The target is small ribosomal subunit protein uS19 from Candidatus Vidania fulgoroideae.

Target sequence: MKFCDFKLLKKINNYYEGKIKFIKTWSRSSTILPKFVGLTIFVHNGKKHIPVYVSENMIGYKIGEFSHTKISPKHKK

Starting antibody Fv, with the heavy chain (HC) and light chain (LC) each numbered sequentially: VH: EVKLEESGGGLVQAGGSMKLSCVASGFTFSNYHINWVRQSPEKGLEWVAEIRSPKLSGATHYAESVKGRFSISRDDSRSTVYLQMNNLRAEDTGIYYCTRNSSPALPIFDYWGQGTSVTVSS VL: DIVLTQSPASLAVSPGQRATISCRPSESPLDDDDILMNWFQQKPGQPPKLLIYADYNRASGVPARFTGSGSGTDFSLNIHPMEEDDIAMYFCQQITEVSFTFGGGTKLEIK

Predicted starting complex, target first:
Amino acid sequence: MKFCDFKLLKKINNYYEGKIKFIKTWSRSSTILPKFVGLTIFVHNGKKHIPVYVSENMIGYKIGEFSHTKISPKHKK
Amino acid sequence: EVKLEESGGGLVQAGGSMKLSCVASGFTFSNYHINWVRQSPEKGLEWVAEIRSPKLSGATHYAESVKGRFSISRDDSRSTVYLQMNNLRAEDTGIYYCTRNSSPALPIFDYWGQGTSVTVSS
Amino acid sequence: DIVLTQSPASLAVSPGQRATISCRPSESPLDDDDILMNWFQQKPGQPPKLLIYADYNRASGVPARFTGSGSGTDFSLNIHPMEEDDIAMYFCQQITEVSFTFGGGTKLEIK
């Protein structure tokens, strides 16, 4: 099974229901699911939280792959 | 150019009602959450209400101090947000700003109107 | 619910020097995921202007001399070097899951 942190999943649902204002996570290893598409999620890059806009072509990758520091653009793994 | 223009403020007696408007231009209005924030010398800046983009359910949220008395709504065909204020109190006196909260899920008040003044007399 | 305590209430700084404004939430977060801190500048007769969002990120067009730092129970805005154009009120804003809360403001002046 692909990993996705339950805490992140709960925040995604709460955001869609209008219960929370933003989505912030430390879970870099969480798999991007279809319901993430169109959201901006603040994802920790090792030093700070970076806003990551989720597009359809990102589904199935780990969200942490898109939370970069000062290095080159993201790679497919 | 992104612009937000508030109107509808003025003098009102305690217990009265008032409706504020905020007309937006320069962006795709329906993609954005809109917030009201008020400012007074006594309380400083105070968040009042949010209405979310209809693309994200159009949910509304209110500060506890105004819940049950204020109602936020939007008309996307006119790029306008409204704040209906009922049972006004002296504590509601202040400058009311309309501000854009970037969408989706960015809690950023990146553009603000010039504000409209509301004075609630006893 | 949550009160943000900003300090100092007023600060005078010579041009070229460092200004530091502190912001302390009244509650320690049980989960750091639940709090973001923004900073605003407000000049007389104008609405607030966003400077820093999500703790550390400068808004578009904001000079590098503005930096945000901190976590948990203690956040700060640093302005270095201080310039005359920086004379203004400064507000912190905490965003929780359910609300937006502003600090009381800090008046920044030239010494």

All structures and effects on binding are computed, reflecting a prediction model's judgment of the interface rather than any measurement.

The first candidate, HC Pro107Ile + LC Tyr56Phe, is less likely to bind, by the model, than the starting design. Originally, HC Pro107 in CDR-H3 rests against target Phe22 and Phe42, and LC Tyr56 in CDR-L2 lies along target Lys48. The mutant cannot be placed with confidence, so its contacts offer no explanation. The starting design remains the baseline.

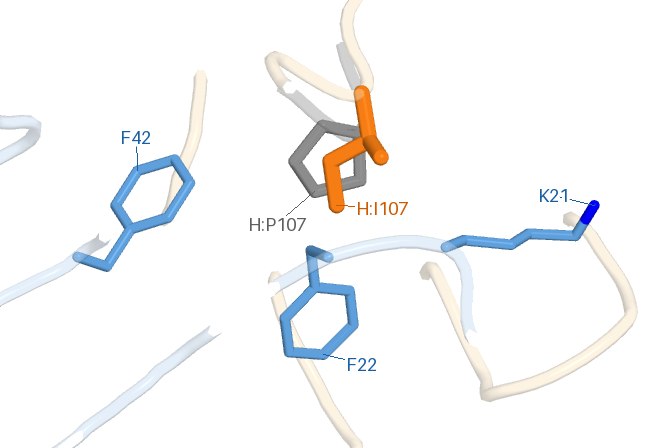
HC Pro107Ile near target Lys21, Phe22 and Phe42, with the old side chain in gray, the new one in orange and target residues in blue. In every panel, a dashed line is a polar contact in that particular model; the text goes by what most predictions agree on, which may be fewer bonds.

With HC Lys55Arg + LC Glu97Asn, the modelled interface improves. Neither residue at HC 55 in CDR-H2 holds a steady contact. LC Asn97 in CDR-L3 still touches target Ile20 but lacks the glutamate's backbone hydrogen bond with target Lys21. Elsewhere, LC Tyr56 gains a hydrogen bond to the backbone of target His49, and HC Ala105 reaches target Leu39. The benefit may be indirect and cannot be assigned to either mutation. Both enter the baseline.

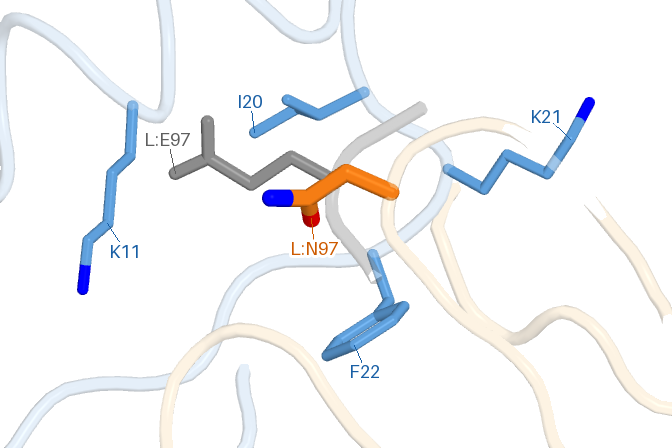
LC Glu97Asn with target Lys11, Ile20, Lys21 and Phe22.

HC Leu106Lys + LC Leu36Val is computed to be strongly unfavorable. Both leucines cover target Phe42, with HC Leu106 also touching target Thr40. The lysine finds no steady partner, and the shorter valine in CDR-L1 keeps target Phe22 and Lys24 but loses Phe42. The pose shifts and HC Ala105 lets go of target Tyr15. Stripping hydrophobic cover from Phe42 is a likely cause, and the leucines stay.

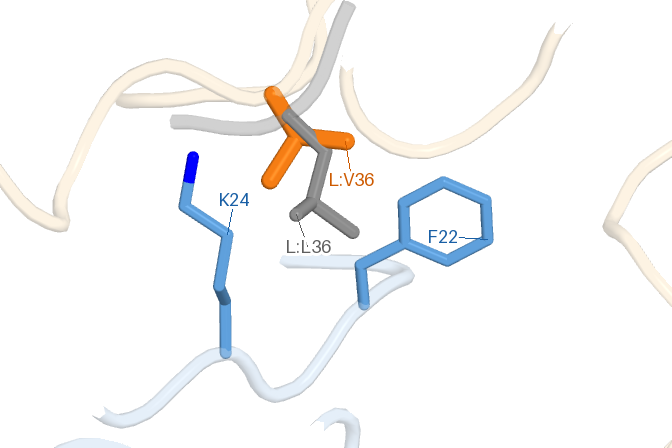
LC Leu36Val beside target Phe22 and Lys24, with the earlier binder superimposed on the new pose.

Predicted affinity is higher with HC Leu56Phe alone. The leucine in CDR-H2 lies against Tyr15 and Tyr16 of a target helix, and the phenylalanine keeps both while extending to target Leu39, which HC Ala105 releases. Neighboring HC Arg55 now hydrogen-bonds to target Tyr16 and the backbone of target Val37. The broad ring probably fits this aromatic surface better and helps seat the loop. It is carried forward.

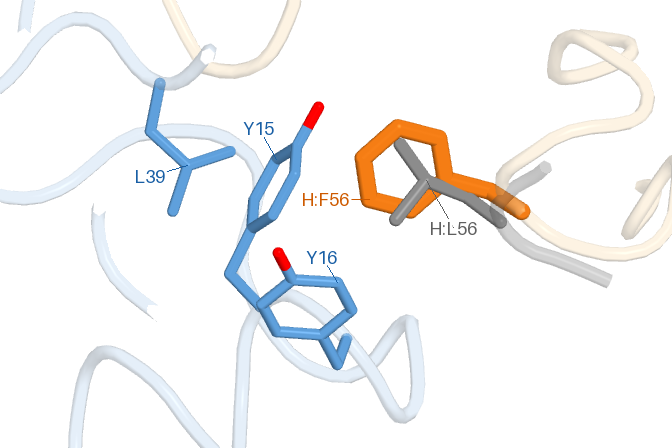
HC Leu56Phe with target Tyr15, Tyr16 and Leu39.

HC Pro104Lys + LC Phe100Tyr is predicted to stabilize the complex. HC Lys104 keeps the proline's backbone pairing with Thr40 on a target strand, adds further hydrogen bonding to that residue and lies against target Tyr53. LC Tyr100 touches target Lys21 as the phenylalanine did. Hydrogen bonds from HC Ser103 to target Thr40 and from LC Asp33 to target Trp26 are lost. Unlike proline, lysine has a backbone NH to donate, which may suit a strand edge, though the mutations are not tested apart. Both join the baseline.

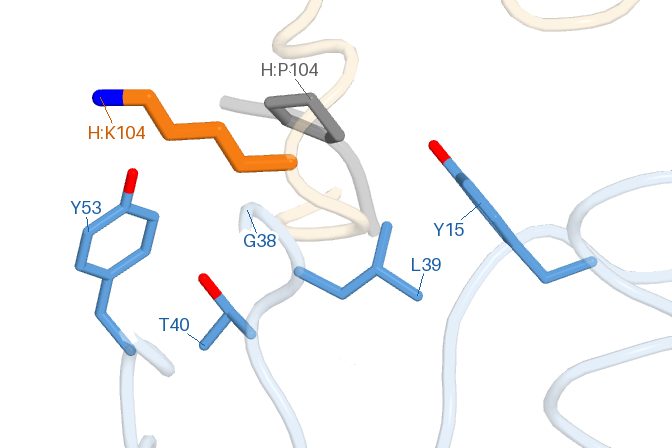
HC Pro104Lys with target Tyr15, Gly38, Leu39, Thr40 and Tyr53.

The model rates HC His33Tyr + LC Asn57Leu more likely to bind. In CDR-H1, the tyrosine preserves the histidine's hydrogen bond to target Tyr15 and adds packing against it. In CDR-L2, the asparagine only grazes target Pro51, whereas the leucine settles onto its nonpolar ring. Either gain could offset the contacts that fade elsewhere, including HC Pro107 with target Phe42. The pair becomes part of the baseline.

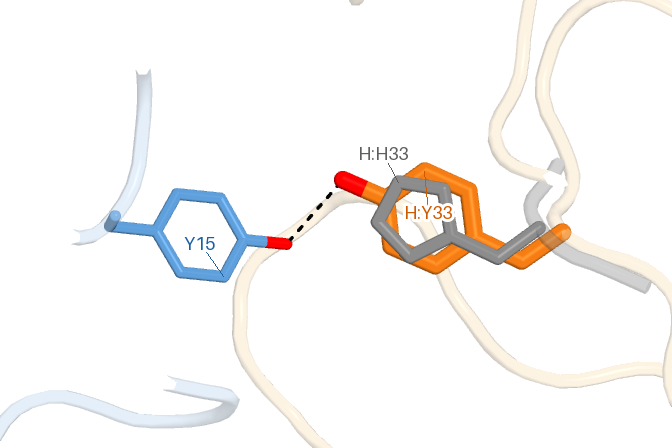
HC His33Tyr beside target Tyr15.

At the same positions, HC Tyr33Trp + LC Leu57Ser makes the modelled interface deteriorate sharply. The tryptophan touches target Tyr15 without hydrogen-bonding to it, and the small serine hardly reaches target Pro51. HC Arg52 also stops packing against Tyr15 and sits near the like charge of target Lys21, while LC Tyr56 loses its bond to target His49. Both sites apparently give up something useful, and the baseline holds.

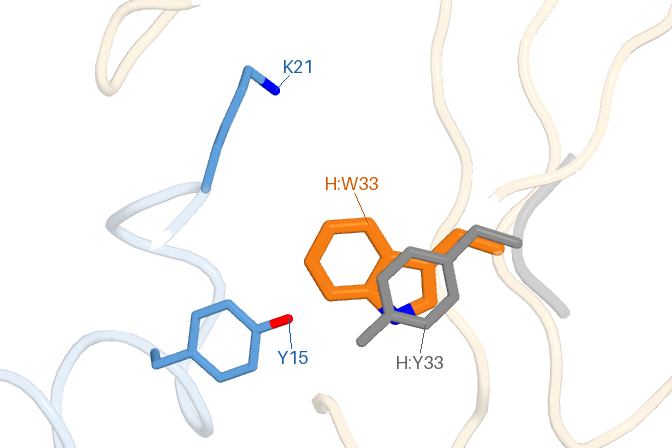
HC Tyr33Trp with target Tyr15 and Lys21.

LC Ala54Tyr gives much lower predicted affinity and is dropped. The alanine in CDR-L2 sits against target Phe42, and the tyrosine touches both Phe42 and target Pro51. Despite that added contact, HC Lys104 loses its backbone pairing with target Thr40. The ring may be too bulky for this spot, disturbing how CDR-H3 meets the strand.

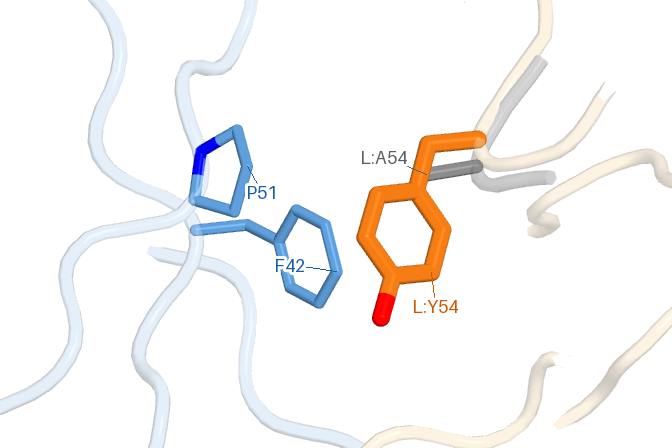
LC Ala54Tyr with target Phe42 and Pro51.

LC Leu36Phe + LC Tyr56Phe is predicted to destabilize the complex greatly. LC Phe36 touches the same target residues as the leucine: Phe22, Lys24 and Phe42. LC Phe56 stays against target Lys48 but has no hydroxyl to bond with the backbone of target His49. That missing bond is the visible loss, although a poor fit of the larger ring at LC 36 could contribute. Neither mutation is kept.

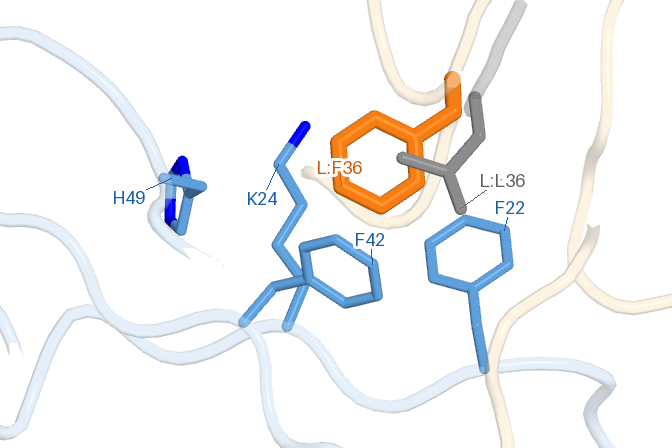
LC Leu36Phe among target Phe22, Lys24, Phe42 and His49.

The candidate LC Tyr56Gln + LC Ile95Ser is far less likely to bind, by the model. The glutamine also keeps target Lys48 and misses target His49, so a polar group alone does not seem to replace tyrosine. The serine in CDR-L3 still touches target Phe22, with less nonpolar surface than isoleucine offers. CDR-H3 loses the backbone bonds from HC Lys104 to target Thr40 and from HC Ala105 to target Tyr15. The baseline is unchanged.

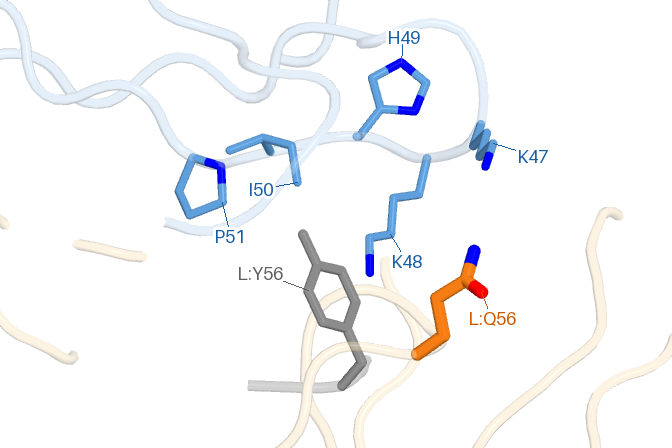
LC Tyr56Gln with target Lys47, Lys48, His49, Ile50 and Pro51.

For LC Asp33Trp + LC Ile95Met, predicted affinity is lower. In the current baseline, LC Asp33 in CDR-L1 again hydrogen-bonds to target Trp26, but a tryptophan in its place makes no lasting contact. The methionine meets target Phe22 as the isoleucine does. Losing the aspartate's bond is the simplest reading, though the methionine may share the cost. Both are set aside.

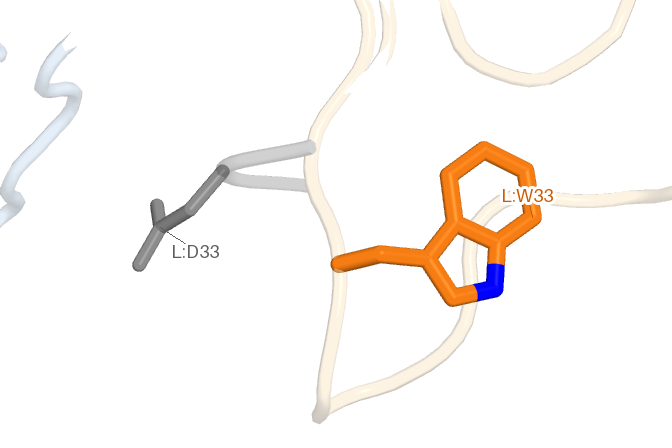
LC Asp33Trp, with the earlier binder superimposed on the new pose and no target residue near enough to draw.

HC Ser103Val + LC Asp34Phe is computed to be highly unfavorable. Both original residues only skim the target. HC Val103 gains a backbone hydrogen bond to target Thr40, and LC Phe34 lies against target Phe22 and Lys24. However, HC Lys104 loses its pairing with Thr40 and HC Ala105 leaves target Tyr15. The new contacts seem a poor trade for these, and the baseline stands.

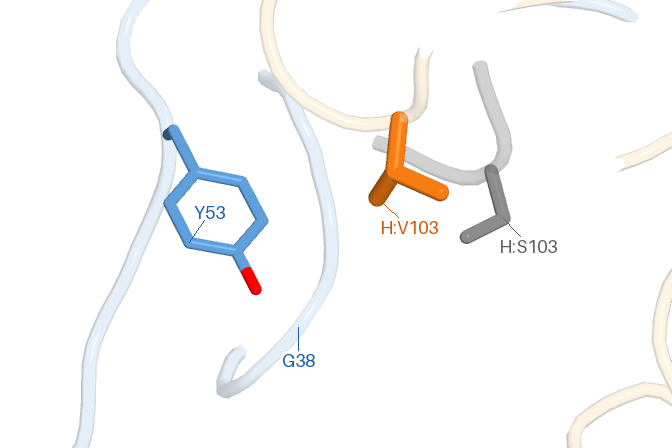
HC Ser103Val near target Gly38 and Tyr53, with the earlier binder superimposed on the new pose.

The modelled interface deteriorates steeply with HC Leu106Asn + LC Asp34Trp, which is not adopted. The asparagine only brushes target Thr40 and Phe42, where the leucine sits snugly. The tryptophan reaches target Lys24, while HC Ala105 loses its hydrogen bond to target Tyr15. Together with the earlier lysine, this suggests that HC 106 needs a hydrophobic side chain, though each test includes another mutation.

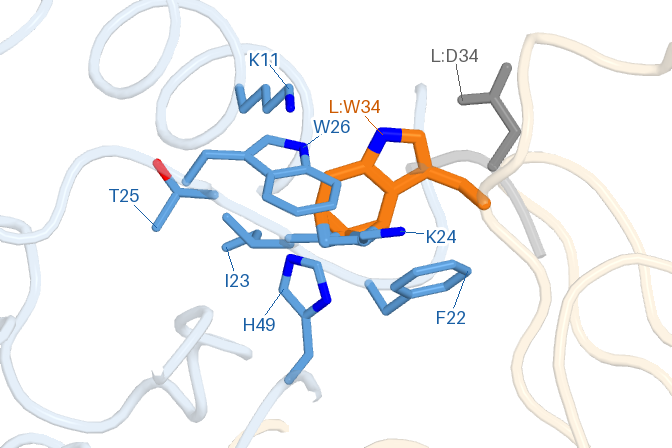
LC Asp34Trp with target Lys11, Phe22, Ile23, Lys24, Thr25, Trp26 and His49.

HC Ala105Ile + LC Asn97Asp lowers predicted affinity by a wide margin. The alanine nestles against target Tyr15 and bonds to it through its backbone, whereas the isoleucine makes only glancing contact, and HC Lys104 loses its pairing with target Thr40. LC Asp97 keeps target Ile20 and restores the backbone bond with target Lys21, without rescuing the candidate. A branched side chain probably crowds the CDR-H3 tip. Neither change is retained.

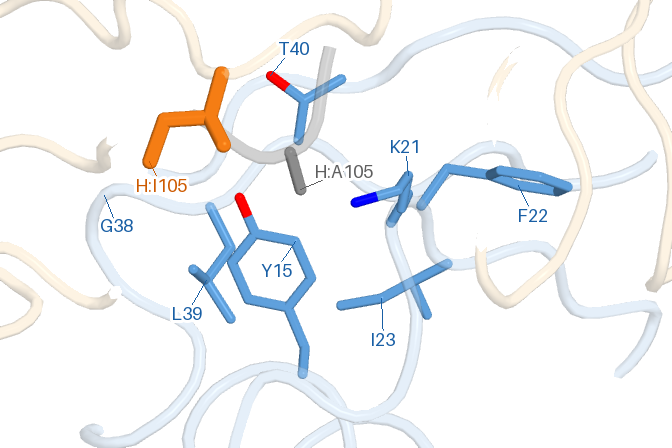
HC Ala105Ile with target Tyr15, Lys21, Phe22, Ile23, Gly38, Leu39 and Thr40.

By the model, HC Tyr33Trp + LC Tyr100His is much less likely to bind. The histidine in CDR-L3 adds a hydrogen bond to target Lys21, which the tyrosine only lies against. The tryptophan again forfeits the hydrogen bond to target Tyr15, and HC Arg52 again ends up near the positive charge of Lys21. The HC Lys104 pairing with target Thr40 also goes. The repeat with a different partner mutation implicates the tryptophan, and both tyrosines stay.

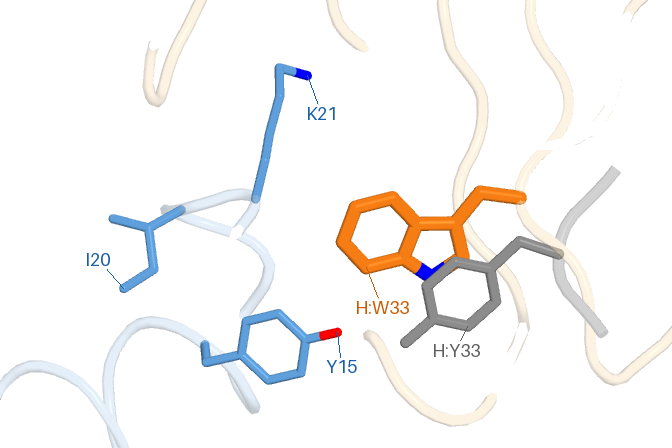
HC Tyr33Trp with target Tyr15, Ile20 and Lys21.

HC Ser103Leu + LC Tyr100Glu is predicted to destabilize the complex severely. The glutamate adds a salt bridge with target Lys21, but the leucine finds no stable contact where the serine skims target Tyr15, Gly38 and Leu39. HC Lys104 and HC Ala105 lose backbone bonds to target Thr40 and Tyr15, as with valine at HC 103. Bulk there may distort the loop more than a salt bridge can repay. The pair is discarded.

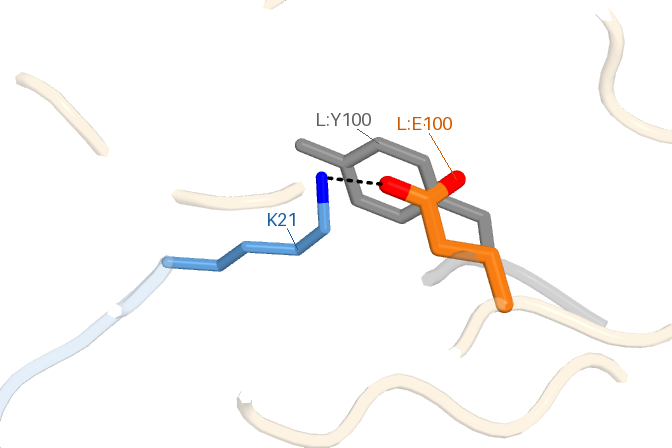
LC Tyr100Glu beside target Lys21.

HC Ser103Gly + LC Leu57Ile leaves predicted affinity about the same. The glycine grazes only target Tyr15, the isoleucine covers target Pro51 as the leucine does, and the CDR-H3 backbone bonds survive. This fits a tolerance for small residues at HC 103 and aliphatic ones at LC 57. The baseline is kept.

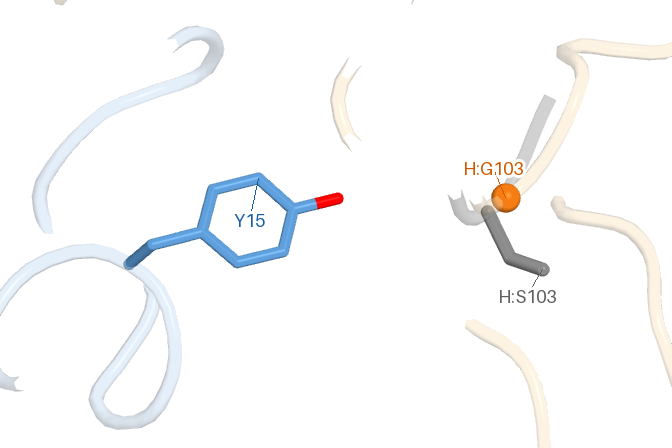
HC Ser103Gly near target Tyr15.

The best design overall carries HC His33Tyr + HC Lys55Arg + HC Leu56Phe + HC Pro104Lys + LC Asn57Leu + LC Glu97Asn + LC Phe100Tyr. Its predicted affinity is far higher than that of the starting design, and its interface is modelled with confidence.

Final sequence: VH: EVKLEESGGGLVQAGGSMKLSCVASGFTFSNYYINWVRQSPEKGLEWVAEIRSPRFSGATHYAESVKGRFSISRDDSRSTVYLQMNNLRAEDTGIYYCTRNSSKALPIFDYWGQGTSVTVSS VL: DIVLTQSPASLAVSPGQRATISCRPSESPLDDDDILMNWFQQKPGQPPKLLIYADYLRASGVPARFTGSGSGTDFSLNIHPMEEDDIAMYFCQQITNVSYTFGGGTKLEIK

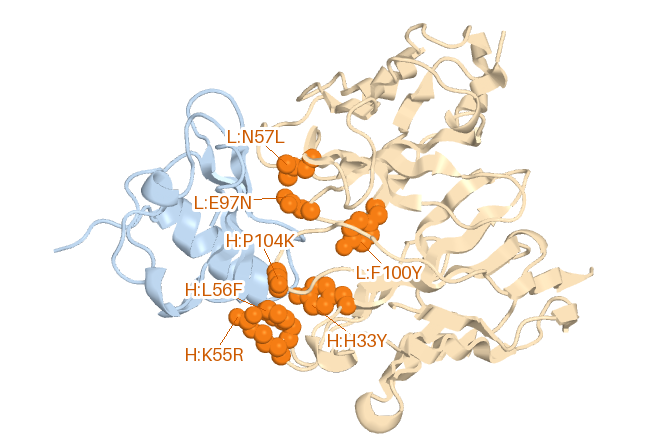
The whole final complex, with the target in pale blue, the binder in pale orange and side chains that differ from the start as orange spheres.

The predictions favor a binder that surrounds target Tyr15 and Tyr16 with aromatic and hydrogen-bonding groups: tyrosine at HC 33, phenylalanine at HC 56 and arginines at HC 52 and 55. They also favor a CDR-H3 whose backbone bonds to target Thr40 and Tyr15, with a small residue at HC 103, lysine at HC 104 and alanine at HC 105. Every candidate that loses the HC 104 pairing with Thr40 or the HC 105 bond to Tyr15 is computed to be much worse.

Around target Phe22 and Phe42, the model prefers moderate hydrophobic side chains: leucine at HC 106 and LC 36, proline at HC 107, isoleucine at LC 95 and just an alanine at LC 54. It favors tyrosine at LC 56 for target Lys48 and His49, leucine or isoleucine at LC 57 for target Pro51, and aspartate at LC 33 for target Trp26. Target Lys21 is met by a salt bridge from HC Glu50 and the ring of LC Tyr100.

The predictions argue against bulk at LC 54 and, less directly because those mutations come in pairs, against bulk at HC 103, HC 105 and LC 34, tryptophan at HC 33 and polar residues at HC 106. An added contact does not pay off in these models when it costs the backbone bonds of CDR-H3.